# Substitutions in a minibinder against a Capnocytophaga immunity protein

The target is an immunity protein 43 domain-containing protein from Capnocytophaga, and the sequence shown may be one domain of it. The site consists mostly of strands and loops, with a small contribution from a helix.

Target sequence: MSYYIIKSYSKDITEENFMLEMMDLKDNRWLINYGIQLEESFDYINFKMYGEEKLFFDQDIMTPYFGIYLLSERFQDVILQNSKISEGIQLLSFKLFNTDDKEIKHNYKIINFLQTEECINWEKSYFKIRDEAKKSYIFLDTVFDPLKIATLTKDLLCVDSEKSIFVCEEIKKEWQKMNLSGLTFSPVS

Starting minibinder, 85 residues: MNILEQAEFYLKQMKIIANNGKVKTEYVEFLKDLMDDFVELREQKYEEDGTEENKEAYDKVLDVYEQFMYLFKLHREKKKEAEKQ

Predicted structure:
């Protein structure tokens, strides 16, 4: 099965006009995409937005930080209508604030996978251990293992520890037809 | 993303931070720690394998790091001045 890595890109967003700052750098954020079920009403991570709201709301996906994927209501619906890909995920709430610290209401969610898949070539990858007891890593340069990838069977999955999201070619092609804003793909191999 | 792409992404964030001033110091320090890590990793790769390719890769990340550090130091000095008032 051929996989593609999900990424976000917008030609309208530049380094001078938009940023999402992670708020409340508490240890709770490391729990996202760790392969465990989380309490949906709990605040794991929130964001402060710099720039025009239109730049945010025009996107169906944003990846403001490693392992964190913000999905529009439209993209959420696309995922949820397919039981094979919606199995084993949660959609977590987060708050969004402007530079005046006023809350911006929105229907975006963070995707959280209840299971993750081991496919890393640990010997060739570069990473740091952020918290060994929690098996929390920061990957600086990831190499995937083709033999481990060949054993994967899910159409949508999250890489254990590294937290990239893979999608199979069939689903990638389907999502490309839907013209989801900000969604881009890179081949795994 | 490769190492250079990640370093460039965080330089972009630092450019916005340098212009806005309301971003928490804790987040800015986190970005600096990441940038230090990217430089250290490229330096290690060049030390282990001294090819021209690895030297060029190290030089590129170092250039991004120097731009980041200029903005980081500028932001830090502005914050110190504001705290004295």

All structures and binding outcomes here are computed from models of the two proteins together, and none is measured. Each trial places one or more substitutions in the running best, the most favored binder up to that point.

## Trial 1: I16L and V23Y

Binder I16 lies in helix 1 and V23 in the following loop. The starting design has no reliable placement on the target, so their contacts are unknown. For the binder carrying I16L and V23Y, predicted association is disfavored relative to the running best. The variant also lacks a reliable placement, leaving the cause unclear, and the starting design stays.

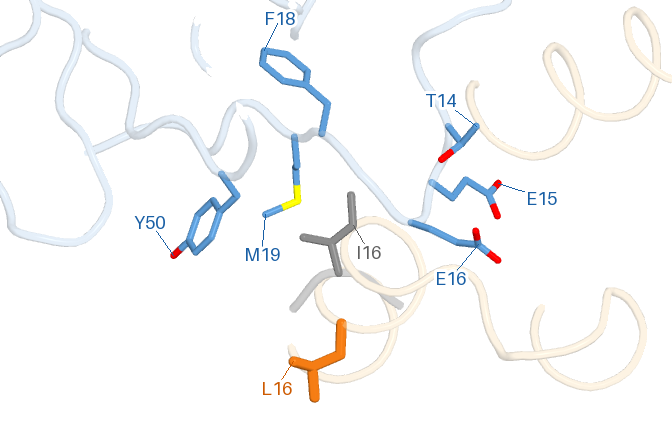
I16L near target F18, M19 and Y50, with the old side chain gray, the new one orange and target residues blue. In every panel, a dashed line is a polar contact in that particular model; a bond that most other predictions lack is treated as absent in the text.

## Trial 2: K22T

Binder K22, a loop lysine with unknown contacts, becomes a short, neutral threonine. The predicted consequence is roughly preserved binding. The placement remains uncertain, and the substitution is not kept.

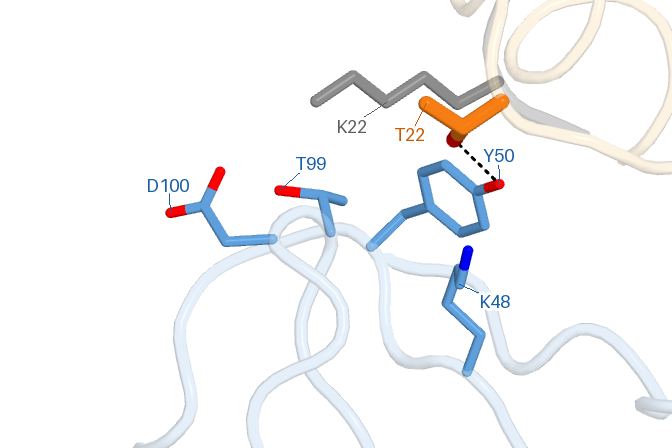
K22T with target K48, Y50, T99 and D100.

## Trial 3: F9L

Binder F9 in helix 1, likewise without assignable contacts, trades its aromatic ring for a smaller, branched side chain. Following F9L, modelled binding is greatly enhanced.

The binder now docks in a well-defined way, although L9 only grazes target P64. So light a contact suggests that the benefit comes from removing bulk that hindered docking or helix packing. F9L is carried forward.

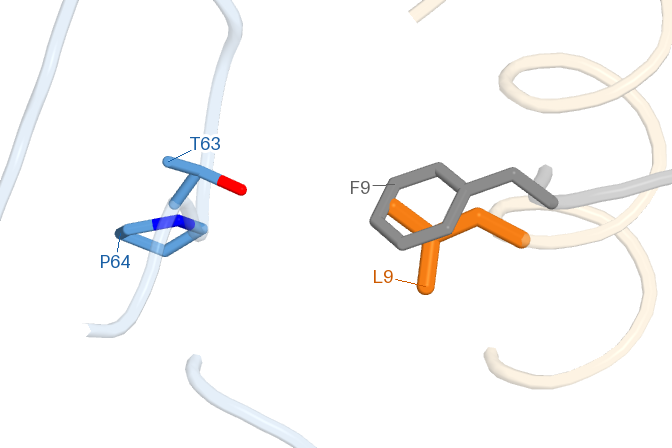
F9L beside target T63 and P64.

## Trial 4: K15N, F30W and D37N

Binder K15 in helix 1 forms a salt bridge with target E15. In helix 2, F30 rests on target M22, L25 and Y65, while D37 pairs with target K128 and R130 and touches I138. These substitutions, placed in the running best, shift predicted binding very unfavorably.

The defined placement is lost. Neutral asparagines cannot keep the salt bridges, and tryptophan may crowd its neighbors, but the effects cannot be separated. All three are dropped.

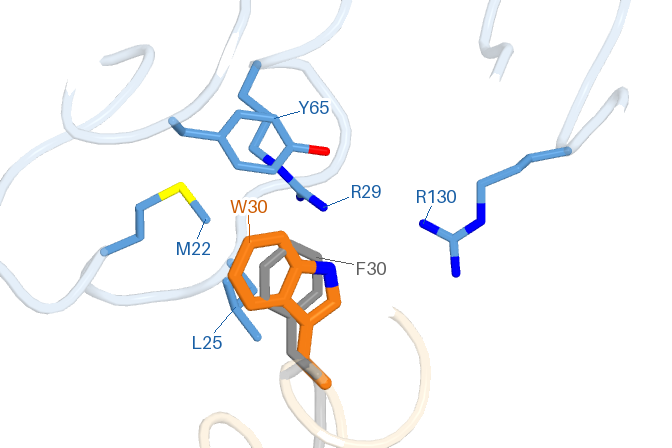
F30W, overlaid on the earlier design's pose, with target M22, L25, R29 and Y65.

## Trial 5: Q13K

Binder Q13 in helix 1 lies against target M19. Q13K is predicted to weaken binding greatly. No dependable complex emerges, perhaps because a longer, positively charged side chain is costly to bury beside methionine. Glutamine stays.

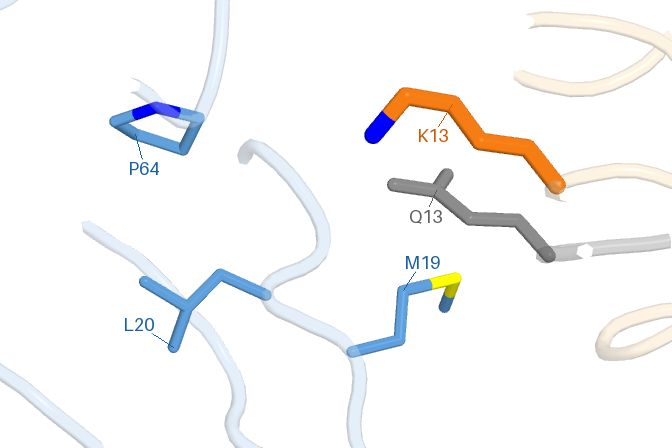
Q13K with target M19, L20 and P64.

## Trial 6: L9M, E26D and R42K

Binder L9 grazes target P64. In helix 2, E26 brushes target L25 and R42 rests on target L140. Under these three substitutions, computed binding is far worse.

Each keeps its residue's charge or hydrophobic character, yet the binder no longer docks reliably. Side-chain shape probably matters at one or more of these positions. None of the changes is kept.

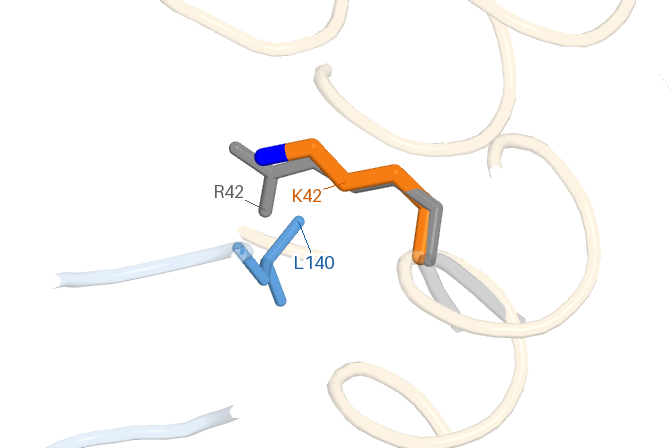
R42K, overlaid on the earlier design's pose, beside target L140.

## Trial 7: I16F, A18Y and R42Q

Binder I16 contacts target E15, E16, F18 and M19. A18, also in helix 1, has no steady partner, and R42 touches target L140. For the binder carrying these substitutions, predicted association is favored over the running best.

F16 keeps the isoleucine's partners and adds target N17 and Y50. Y18 makes no lasting contact, and Q42 still meets target L140. Elsewhere, binder Q6, Y10 and V23 gain contacts with target F66, Y65 and M19, respectively, while salt bridges to target E15 and D100 disappear. The broad ring of F16 plausibly covers this patch better, though its contribution is not isolated. All three are carried forward.

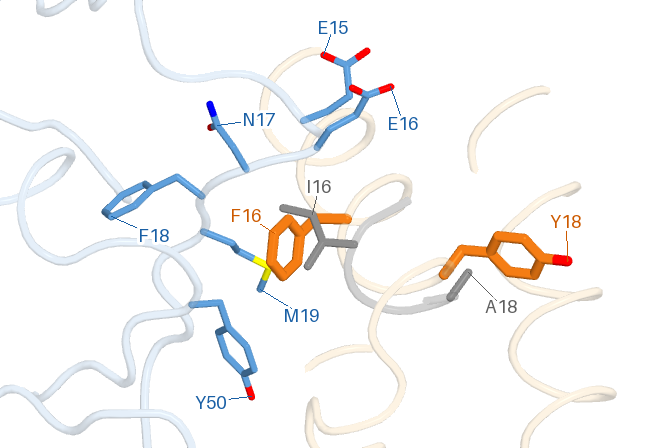
I16F and A18Y with target E15, E16, N17, F18, M19 and Y50.

## Trial 8: K24P and Q44E

Binder K24 in the loop skims target E21, and Q44 in helix 2 just reaches target Y126. The modelled consequence of this pair is strengthened binding.

P24 sits more fully against target E21, while E44 remains at the edge of target Y126. Binder V23 loses target E21, and binder E26 and F30 lose target L25. Proline may stiffen the loop in a useful shape, and glutamate may suit the positive charge of nearby target K128. Both are kept.

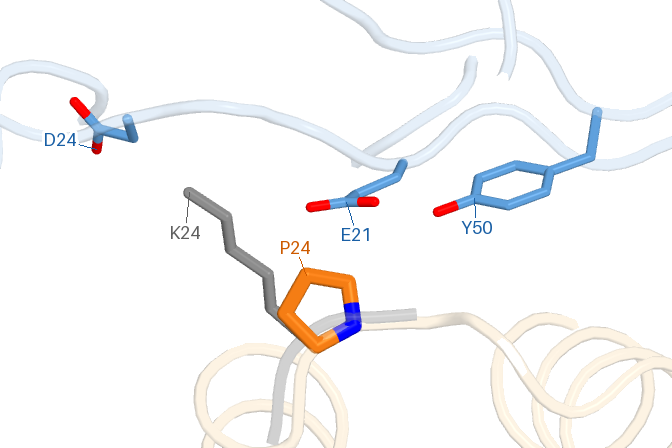
K24P near target E21, D24 and Y50.

## Trial 9: K15H and Q42W

Binder K15 lies against target E15, and Q42 against target L140. Following K15H and Q42W, predicted binding is essentially unaltered. Both rings keep the same partners, although binder E48 loses target Y126. The positions appear tolerant, unless opposing effects cancel. The running best is unchanged.

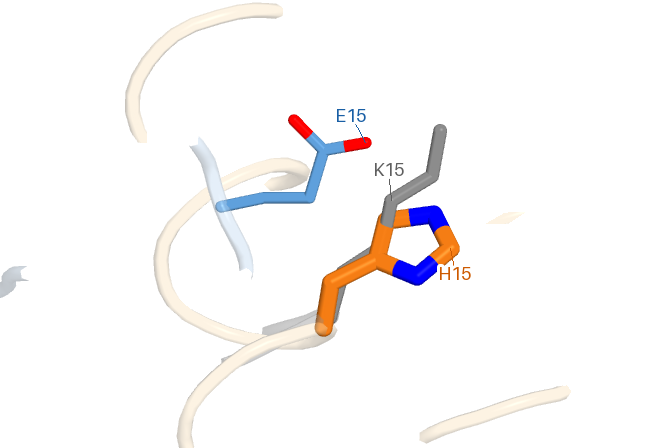
K15H beside target E15.

## Trial 10: Y27N

Binder Y27 in helix 2 rests on target E21 and M22. Y27N, placed in the running best, shifts computed binding sharply for the worse.

N27 hydrogen-bonds to target E21 and touches L25, but binder P24 loses target E21, and F30 loses target M22 and R29. The tyrosine ring probably supports the surrounding packing in a way that a small polar group cannot. Y27 stays.

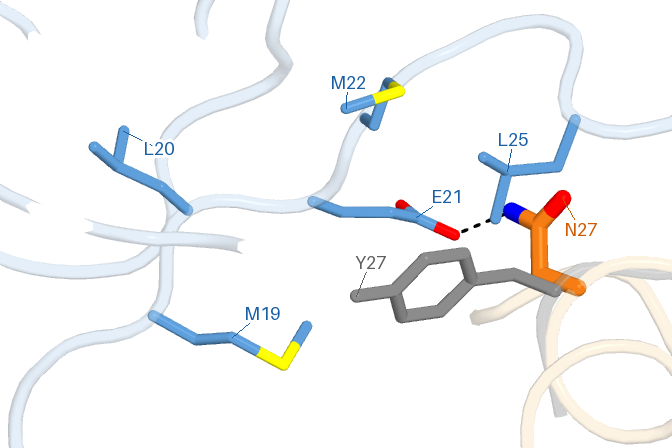
Y27N with target E21, M22 and L25.

## Trial 11: V23F and F30W

Binder V23 contacts target M19 and Y50, while F30 contacts target M22, R29 and Y65. Enlarging both is predicted to weaken binding severely.

The variant has no trustworthy placement, which is consistent with overcrowding, and is discarded. F30W has now appeared in two large setbacks, but never alone, so it remains only a suspect.

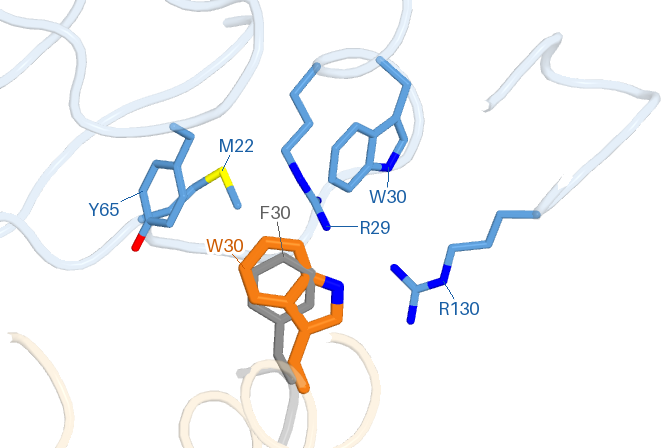
F30W among target M22, R29, Y65 and R130.

## Trial 12: F30E

Here only binder F30 changes, giving up the ring that meets target M22, R29 and Y65. Under F30E, predicted binding is far worse. E30 forms a salt bridge with target R29 but retains none of the ring's packing. An exposed charge pair apparently cannot replace that nonpolar surface, and F30 stays.

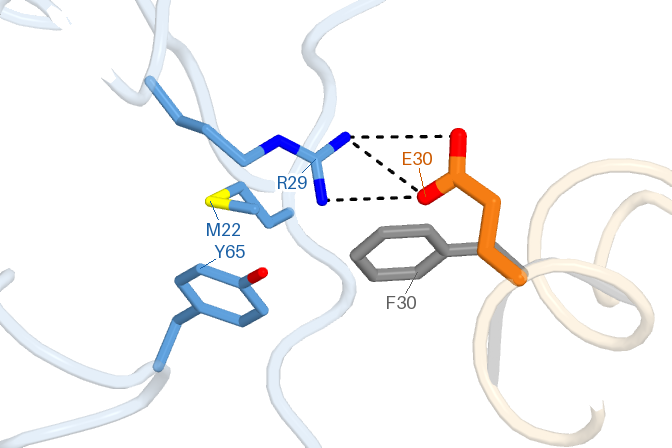
F30E with target M22, R29 and Y65.

## Trial 13: G21P

Binder G21 sits in the loop without a steady target partner. For the binder carrying G21P, modelled association is disfavored relative to the running best. P21 has no steady partner either, so contacts do not explain the result. The loop may need backbone angles that glycine allows and proline forbids. Glycine is retained.

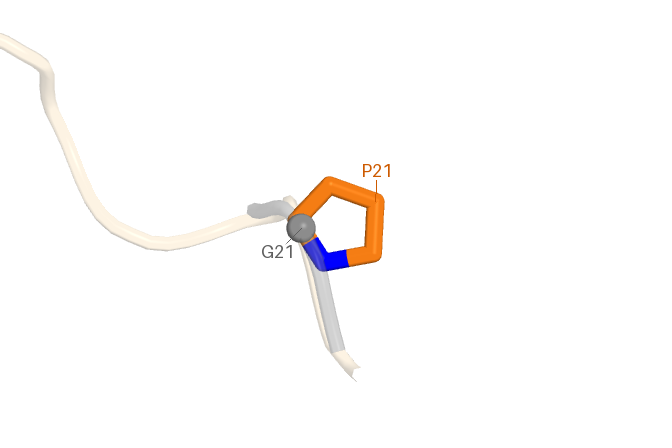
G21P, with no target residue close enough to be drawn.

## Trial 14: Y10G, Y27H and L41M

Binder Y10 in helix 1 touches target Y65, and Y27 touches target E21 and M22. L41 in helix 2 nestles among target Y126, F127, K128, I138 and L140. The predicted consequence of changing all three is greatly weakened binding.

Docking becomes uncertain. Glycine removes a ring and tends to destabilize helices, histidine offers less surface than tyrosine, and methionine is more flexible than leucine. Any of these could contribute, and none is kept.

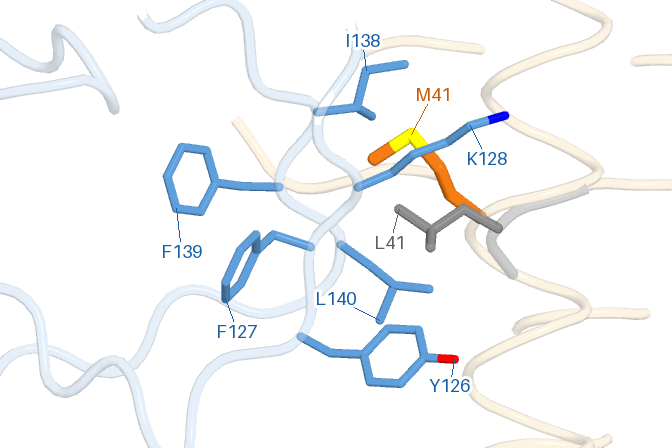
L41M, overlaid on the earlier design's pose, with target Y126, K128, I138 and L140.

## Trial 15: L34E and Q42L

Binder L34 in helix 2 makes only glancing contact with target Y65 and R130, and Q42 rests on target L140. Following L34E and Q42L, computed binding is enhanced.

E34 forms salt bridges with target R29 and R130, while L42 gives target L140 a nonpolar partner. Binder M1 gains contact with target F66 and backbone hydrogen bonds to target Y137 and F139, though binder P24, Y27 and F30 lose some packing. Unlike F30E, this glutamate replaces a lightly engaged residue, which may explain why the trade pays. Both substitutions are carried forward, and either could be helping.

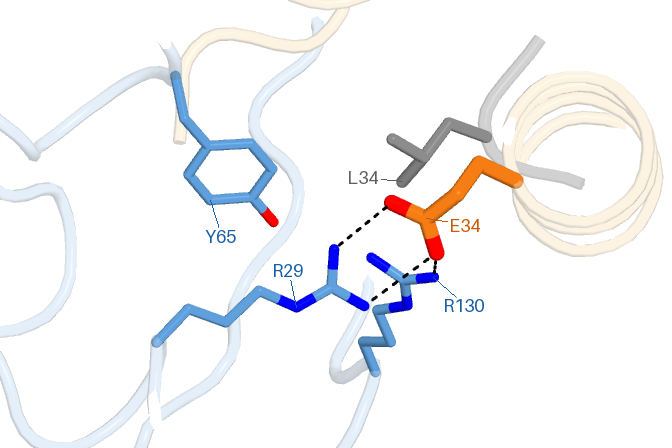
L34E with target R29, Y65 and R130.

## Trial 16: F16I, E34L and E47K

Binder F16 covers target E15 through M19 and Y50, E34 bridges target R29 and R130, and E47 in helix 2 has no steady partner. The two reversions and the charge reversal, placed in the running best, shift predicted binding very unfavorably.

No reliable complex remains. This fits a role for the ring at 16 and the acid at 34, although E47K could also contribute. The set is rejected.

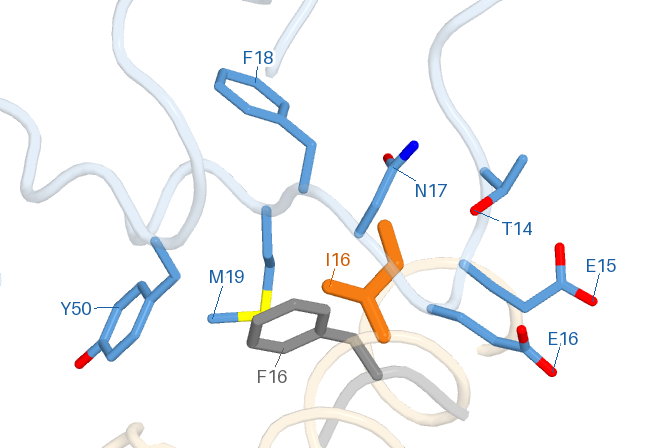
F16I, overlaid on the earlier design's pose, with target E15, N17, M19 and Y50.

## Trial 17: P24M and E34F

Binder P24 now only brushes target E21 and Y50, while E34 pairs with target R29 and R130. Together, P24M and E34F are predicted to weaken binding greatly.

M24 skims target E21. F34 lies against target R130 without the salt bridges, and binder M1 loses its backbone hydrogen bonds to target Y137, F139 and E162. Added packing by binder V23, E26 and Y27 does not compensate. Lost charge pairing is a likely cause, perhaps along with a looser loop. Neither change is kept.

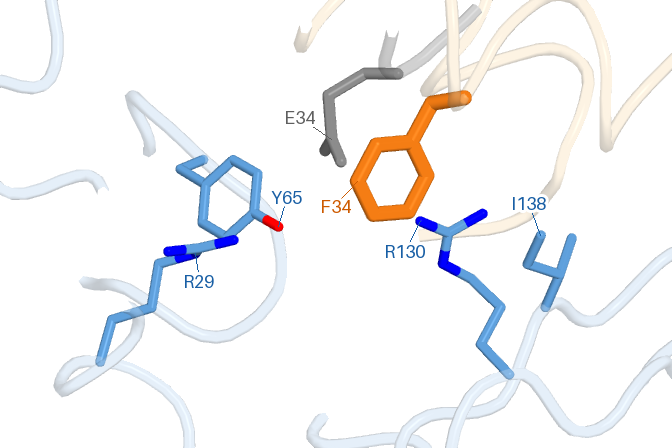
E34F with target R29, Y65, R130 and I138.

## Trial 18: F16E and L41F

Binder F16 spans target E15 through M19 and Y50, and L41 contacts target K128, R130 and I138. Under F16E and L41F, modelled binding is far worse.

The binder's position becomes uncertain. The new glutamate may be repelled by target E15 and E16, and phenylalanine may be too bulky at 41. Both are dropped.

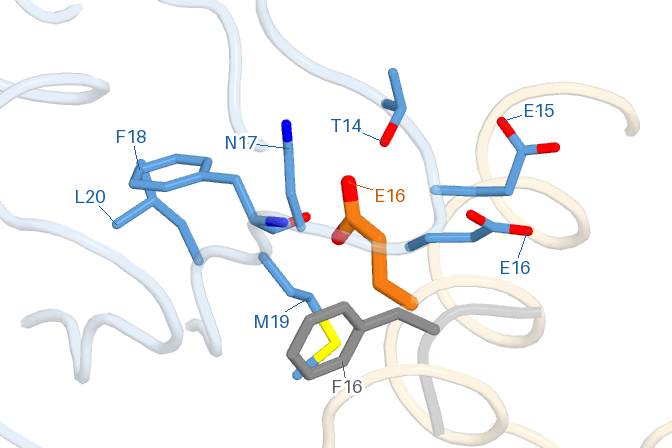
F16E near target E15, E16, F18 and M19.

## The resulting design

The overall best design comes from trial 15 and carries F9L, I16F, A18Y, K24P, L34E, R42L (by way of glutamine) and Q44E. Its predicted binding is far better than that of the start, and its interface is modelled with confidence.

Final sequence: MNILEQAELYLKQMKFIYNNGKVPTEYVEFLKDEMDDFVELLEEKYEEDGTEENKEAYDKVLDVYEQFMYLFKLHREKKKEAEKQ

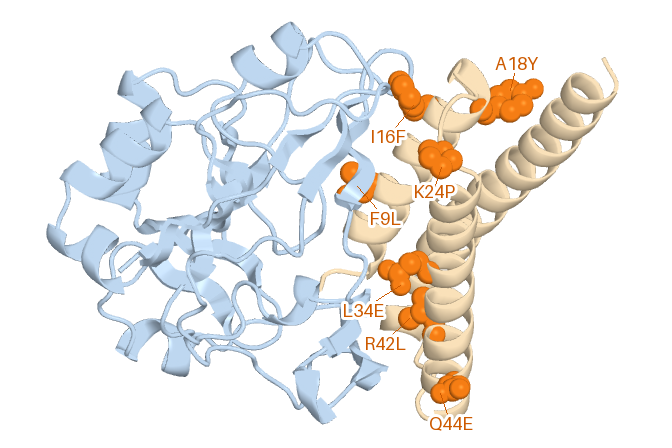
The final complex, with the target pale blue, the binder pale orange and side chains that differ from the start as orange spheres.

## What this target wants from a binder

In binder helix 1, the predictions favor leucine over phenylalanine at 9, beside target P64, and glutamine over lysine at 13, against target M19. In helix 2, they favor tyrosine at 27 and phenylalanine at 30, over target M19, E21, M22 and R29. Single substitutions support these choices, as well as glycine over proline at loop position 21.

Grouped substitutions suggest phenylalanine at 16 to reach target N17 and Y50, glutamate at 34 between target R29 and R130, leucine at 41 against target I138, and possibly proline at 24. In the final model, binder D37, E44 and E48 add acidic partners for target R130 and K128, while binder M1 and I3 make backbone hydrogen bonds to the target strand around F139. Position 42 appears to accept varied side chains against target L140.

The predictions argue against replacing well-packed rings with small polar or charged groups, even for a new hydrogen bond or salt bridge. More tentatively, they also argue against adding bulk at binder positions 23, 30 and 41, or removing the acids that face the target's basic residues.